The surface that the nanobody covered on its target, a STAS/SEC14 domain-containing protein from Sphingomonas, centred on a helix bearing small alanines among charged residues. A strand flanked it on one side and a largely nonpolar helical patch on the other.

Target sequence: MHKLINHNQERIIEVQLTGLCSMEEFRIFTDELRAAIASFPPGDQQPATLYDFTDATIQTQEVVAAMKALAEHPAMIHRRVAMYTEGVLARRQALRISENRENMRVFKSRVEAIEWLKTV

Starting nanobody, numbered sequentially rather than by an antibody scheme: QVQLQESGGGLVQAGGSLRLSCAASGSTSGISVMGWYRQAPGKQRELVAHSTRAGSTLYADSVKGRFTISRDNAKNTVYLQMNSLKPEDTAVYYCNAIEFRGLFDYIRYWGQGTQVTVSS

Modelled complex:
Amino acid sequence: MHKLINHNQERIIEVQLTGLCSMEEFRIFTDELRAAIASFPPGDQQPATLYDFTDATIQTQEVVAAMKALAEHPAMIHRRVAMYTEGVLARRQALRISENRENMRVFKSRVEAIEWLKTV
Amino acid sequence: QVQLQESGGGLVQAGGSLRLSCAASGSTSGISVMGWYRQAPGKQRELVAHSTRAGSTLYADSVKGRFTISRDNAKNTVYLQMNSLKPEDTAVYYCNAIEFRGLFDYIRYWGQGTQVTVSS
């Protein structure tokens, strides 16, 4: 299950993932994410994304690969993305998703993730 | 190629309600997202709410619980029910449509806008 929240002033799209994501849910999420990105005025910078994985379970290999491919898409590679989770196994999946991305980082807390998104 | 026509704006007292409508005409089969933006004097245009063709909705935090977006895909029309209006909701409201041409490539269409004025 997923939920998106737009933070218009901060130009941040917050994504909350709960439980196990199916490939069908991932496709719906992708459609919602591209709509949320497009909701910001065209201009100097794309919005950042904050992933809350606190209540997410360990994802399947197929979903992790799909999330990795999304993160590496040419339209996405310049966006700043922060992910946070407290779980060791969830952190390992987040690190694999982000391994080829310079502007994408994994944190243990929401506060650290937001602080990093606010820096240049 | 796509034209958007807003209606339903006007002057209303605080606590009142308005319903905005926006009809799309022209080559409308490719429209993925329809929604509403607003622009107050001296501020940037911001998302109020949008709806995807599949029925997913996104709201700005400032209007959540007070505004409701709905969409009639057969008529290519989107509606915004605005309840419990506040003076800070005063703005020009713009209809917006998005046609995705690729995964993240899109064309954006704007209406001419309709004024909403909320008196105290």

All structures were predicted, and each change in binding reflected how a model rated that variant's interface, with nothing measured.

The first variant combined G102P and R108E in CDR3 and scored far below the starting design. Gly102 had made a backbone hydrogen bond to target Arg34, and Arg108 had bonded to the backbone of target Ala38 and Phe40. The variant could not be placed reliably. Proline restricts the backbone and glutamate cannot donate arginine's hydrogen bonds, so either could have been responsible.

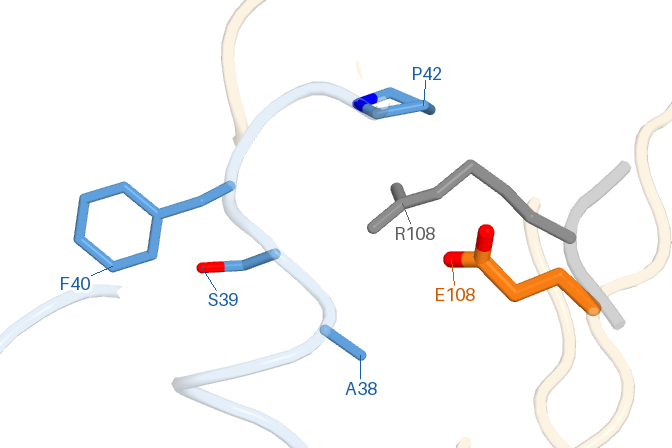
R108E beside target Ala38, Ser39 and Phe40, with the old side chain gray, the new one orange and target residues blue. Here and below, any dashes link polar atoms that lie close in one sampled model; the discussion ignores those that don't recur across predictions.

With G102A and Y106L, predicted binding was weaker than at the start. Ala102 kept the backbone bond to target Arg34, but Leu106 only grazed target Ala38, against which the tyrosine had rested, and binder Ile98 also lost that contact. Poorer coverage of the alanine was a plausible cause.

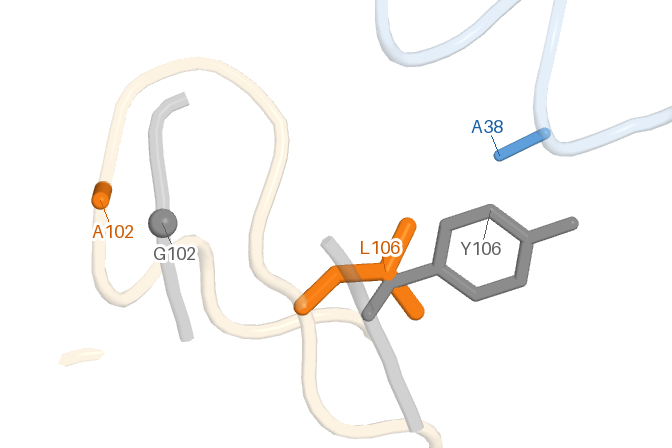
Y106L and G102A, shown with target Ala38.

The CDR3 pair F100D and F104S was computed to be highly unfavorable. Both phenylalanines had lain against target Arg34, and Phe104 had also reached target Leu70, His73, Ala75 and Met76. No dependable binding mode emerged, perhaps because small polar groups could not replace this nonpolar packing.

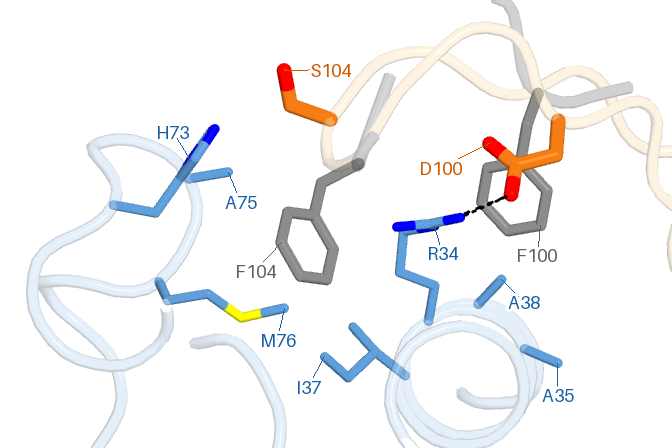
F104S and F100D near target Arg34, Ala38, His73 and Met76.

L103V, alone in CDR3, scored below the starting design. The backbone bond to target Arg34 survived, but neighbouring Phe104 lost target Leu70, while framework residues Leu47 and Asp61 gained contacts with target Asn6. These distant changes suggested a small shift of the whole nanobody.

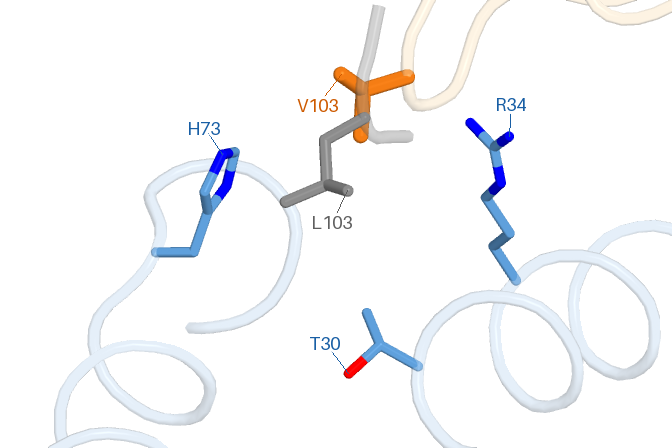
L103V with target Thr30, Arg34 and His73.

Combining L58F in CDR2 with F104L strengthened predicted binding, and this variant became the running best. Phe58 retained target Asn6 but gave up target Leu4 and Ala36, and framework Tyr37 lost its hold on target Ser39. Leu104 exchanged target Leu70 and His73 for Ile37, while binder Leu103 now met target Leu70 and Met76. The adjacent leucines may have fitted the nonpolar patch better, although neither mutation was tested alone.

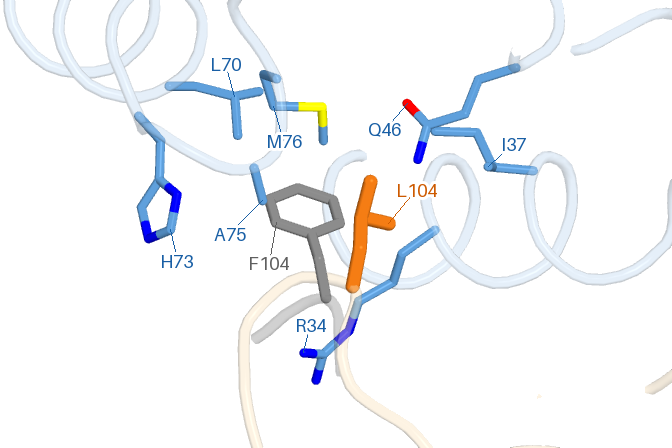
F104L among target Arg34, Ile37, Leu70, Ala75 and Met76.

S56T and F58S, both in CDR2, scored below the new running best. Thr56 preserved serine's hydrogen bond and packing with target Glu32, whereas Ser58 made no lasting contact. Removal of the ring from target Asn6 seemed the likelier cost.

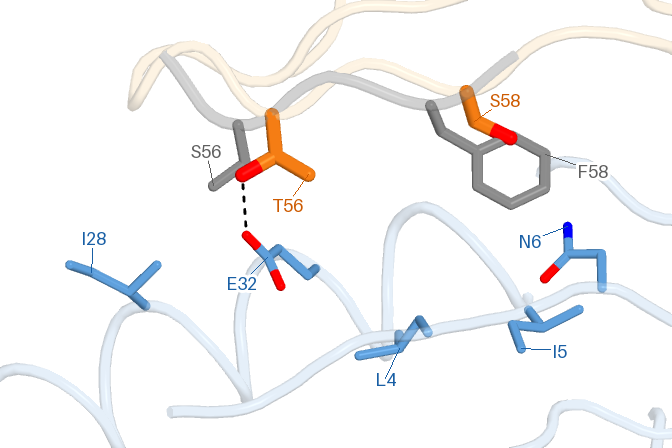
S56T and F58S opposite target Leu4, Asn6 and Glu32.

Predicted binding was much weaker with I98D and L104K in CDR3. Ile98 had only brushed target Ala38, but Leu104 had nestled among target Arg34, Ile37, Ala75 and Met76. The model found no convincing arrangement, consistent with the penalty for burying a charge in nonpolar surroundings.

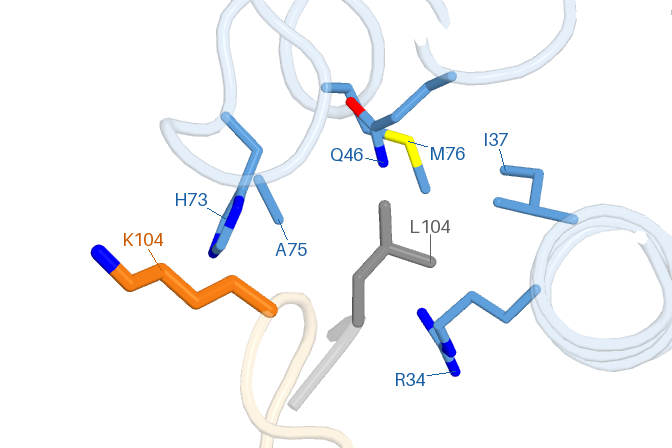
L104K with target Arg34, Ile37, Ala75 and Met76.

The reversion L104F, together with Y106F, scored far below the running best. Phe106 still lay on target Ala38, and Phe104 added target Leu70 to the leucine's contacts, but binder Leu103 lost both Leu70 and Met76. The larger ring may have displaced its neighbour, though a role for the missing tyrosine hydroxyl could not be excluded.

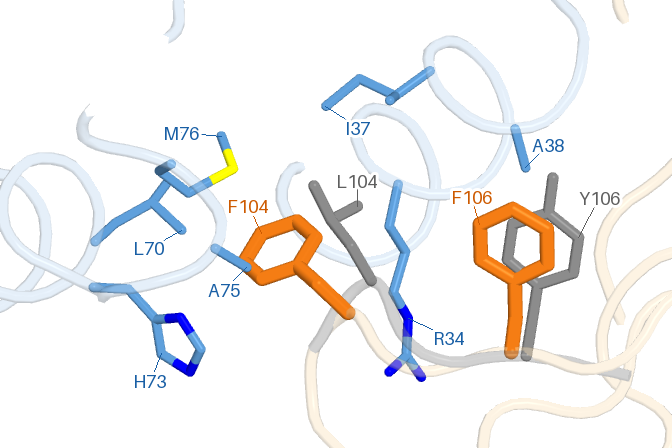
L104F and Y106F beside target Ile37, Ala38, Leu70 and Met76.

R108K was computed to be favorable and was carried forward. Like arginine, Lys108 donated a hydrogen bond to the backbone of target Ala38, and it also packed against that residue. The shorter side chain perhaps sat more comfortably at the end of the helix while keeping the positive charge.

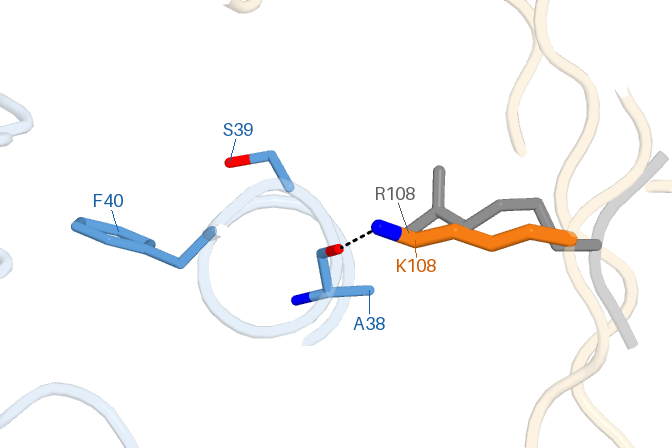
R108K next to target Ala38, Ser39 and Phe40.

S56R with K108I made predicted binding much weaker. Arg56 replaced the hydrogen bond to target Glu32 with a salt bridge, but Ile108, whose side chain has no donor, no longer engaged the target. The new charge pair apparently did not compensate for the lost bond to target Ala38, or carried a cost of its own.

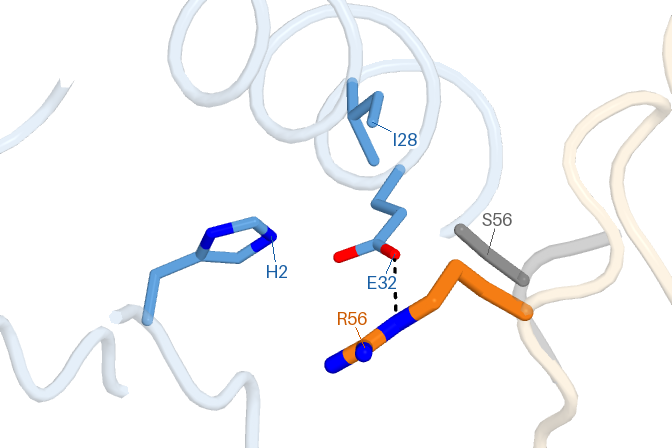
S56R with target His2, Ile28 and Glu32.

The variant carrying L104Y and K108V scored far below the running best. Its placement was too uncertain for contacts to be assigned. Valine could not supply lysine's bond to target Ala38, and tyrosine may have been too large or polar for the site beside target Ile37.

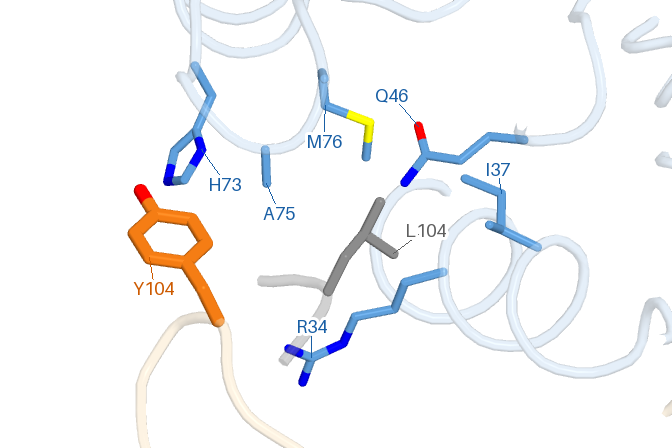
L104Y, laid onto the earlier design's pose, near target Arg34, Ile37 and Met76.

L103V, retried on the running best, left predicted binding essentially unchanged. Val103 kept target His73 and Met76, traded Leu70 for Ala75, and made a backbone bond to Arg34, while binder Lys108 lost its packing on target Ala38. The contrast with the earlier result suggested that this mutation's effect depended on the surrounding sequence.

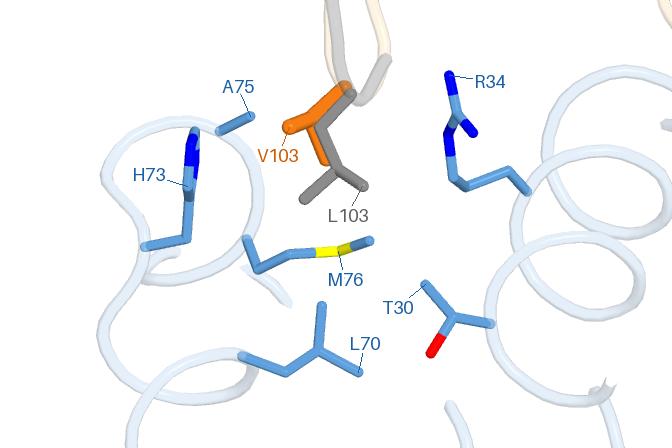
L103V among target Arg34, Leu70, His73, Ala75 and Met76.

V33I in CDR1, paired with F100Y, was computed to be unfavorable. Ile33 stayed on target Ala35, and Tyr100 added hydrogen bonds to the backbone of target Arg34 and Ala35. Binder Leu103 also gained contacts with Arg34, although Lys108 lost its packing on target Ala38. These changes, mostly gains, did not explain the result.

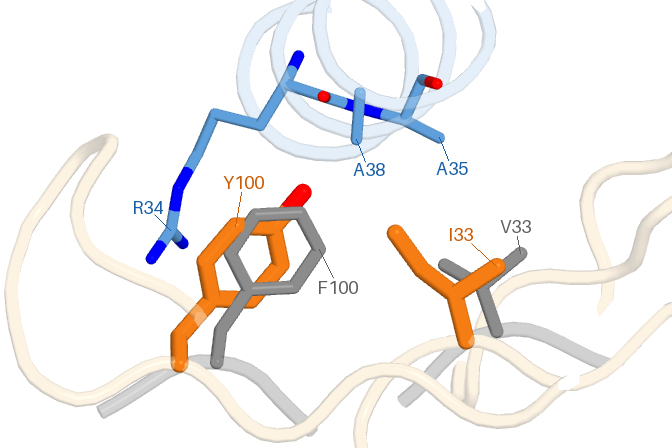
F100Y and V33I beside target Arg34, Ala35 and Ala38.

Introducing S56Y and L104D greatly weakened predicted binding. Ser56 had bonded to target Glu32 and Leu104 had occupied the nonpolar patch, but the variant yielded no trustworthy complex. Stripping water from an aspartate in that patch would be costly, and the bulky tyrosine may have contributed.

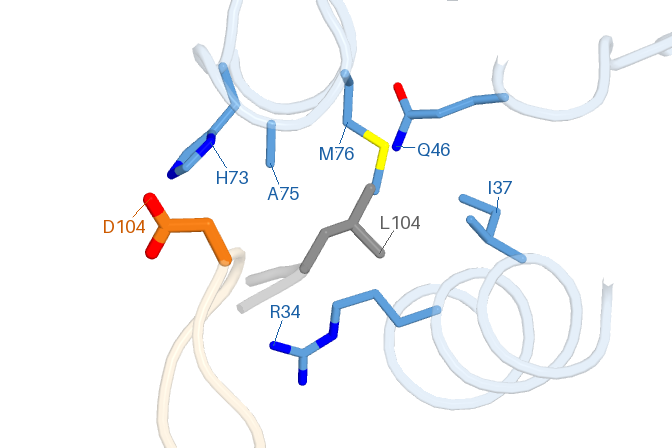
L104D with target Arg34, Ile37, Ala75 and Met76.

L103F scored about level with the running best and was not kept. The ring retained leucine's partners and also reached target Thr30, Arg34 and Ala75, while packing on target Ala38 passed from binder Lys108 to Ile98. Broader contact thus brought no predicted benefit.

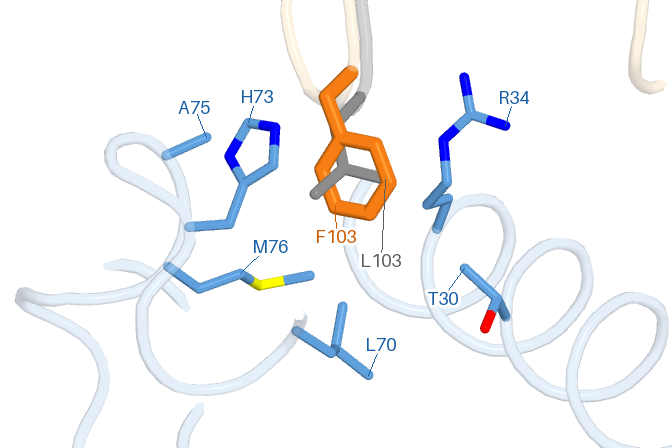
L103F among target Thr30, Arg34, Leu70, His73 and Met76.

With S32L in CDR1 and T52L in CDR2, predicted binding was stronger, and both entered the running best. Binder Ser32 had lacked a stable partner, and Thr52 had only skimmed target Asp31 and Ala35. Leu32 now rested on Asp31, and Leu52 on target Asp31, Glu32 and Ala35. Elsewhere, binder Leu103 gained contacts with target Arg34, and Ile98 replaced Lys108 in packing on target Ala38. The pair probably helped by covering more of the helix, since even acidic residues offer aliphatic carbons.

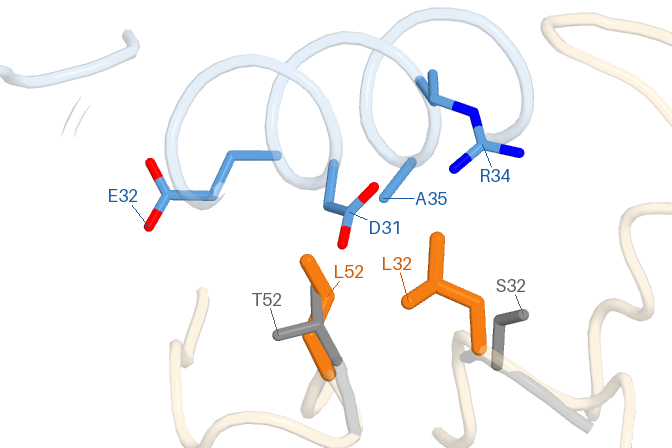
T52L and S32L facing target Asp31, Glu32, Arg34 and Ala35.

I98M and L103I together scored below that running best. Met98 still touched target Ala38, and Ile103 kept target Arg34, His73 and Met76 but lost Leu70 and Ala75. That loss may have mattered, but the similarly branched valine had once been tolerated here, so methionine could have shared the cost.

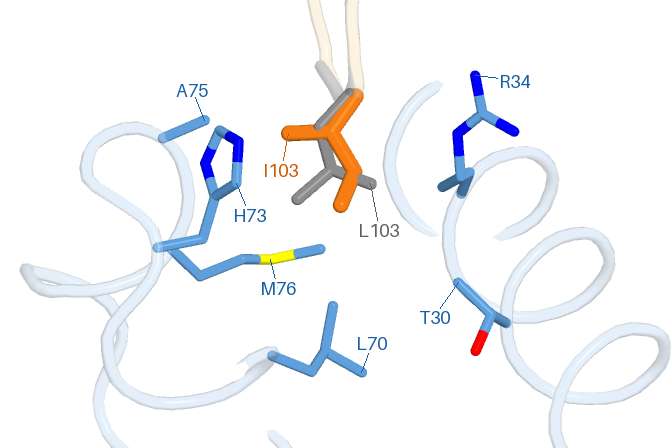
L103I with target Arg34, Leu70, His73, Ala75 and Met76.

The best design overall carried S32L, T52L, L58F, F104L and R108K. It scored far above the start, and its interface was predicted with confidence.

Final sequence: QVQLQESGGGLVQAGGSLRLSCAASGSTSGILVMGWYRQAPGKQRELVAHSLRAGSTFYADSVKGRFTISRDNAKNTVYLQMNSLKPEDTAVYYCNAIEFRGLLDYIKYWGQGTQVTVSS

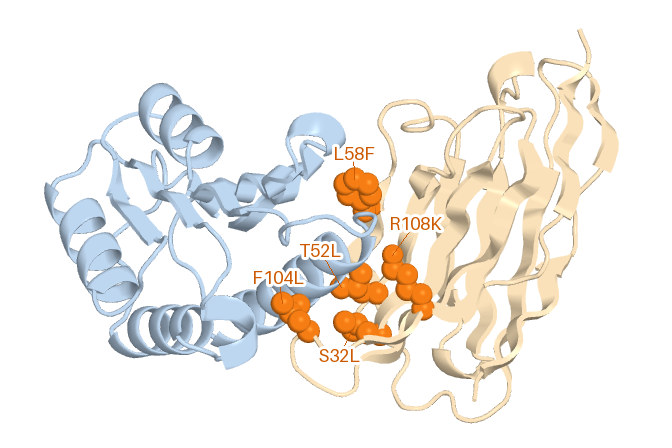
The final complex, with the target pale blue, the binder pale orange and side chains that differ from the start as orange spheres.

The predictions favored a binder whose CDR3 placed leucine at 104 against target Arg34, Ile37, Ala75 and Met76, with leucine or phenylalanine at 103 reaching target Leu70 and His73. They also favored a hydrogen bond donor at 108, lysine ahead of arginine, for the backbone of target Ala38. Along the central helix, the preferred design packed with binder Leu32, Val33, Leu52, Ile98, Phe100 and Tyr106, and hydrogen bonded through Ser56 and the backbone of Gly102 and Leu103, while Phe58 covered target Asn6 on the strand. The changes to avoid, inferred from paired mutations, were charged, polar or aromatic residues at 104, loss of the donor at 108, and removal of the rings at 58, 100 and 106. Extra hydrogen bonds or a salt bridge did not ensure stronger predicted binding.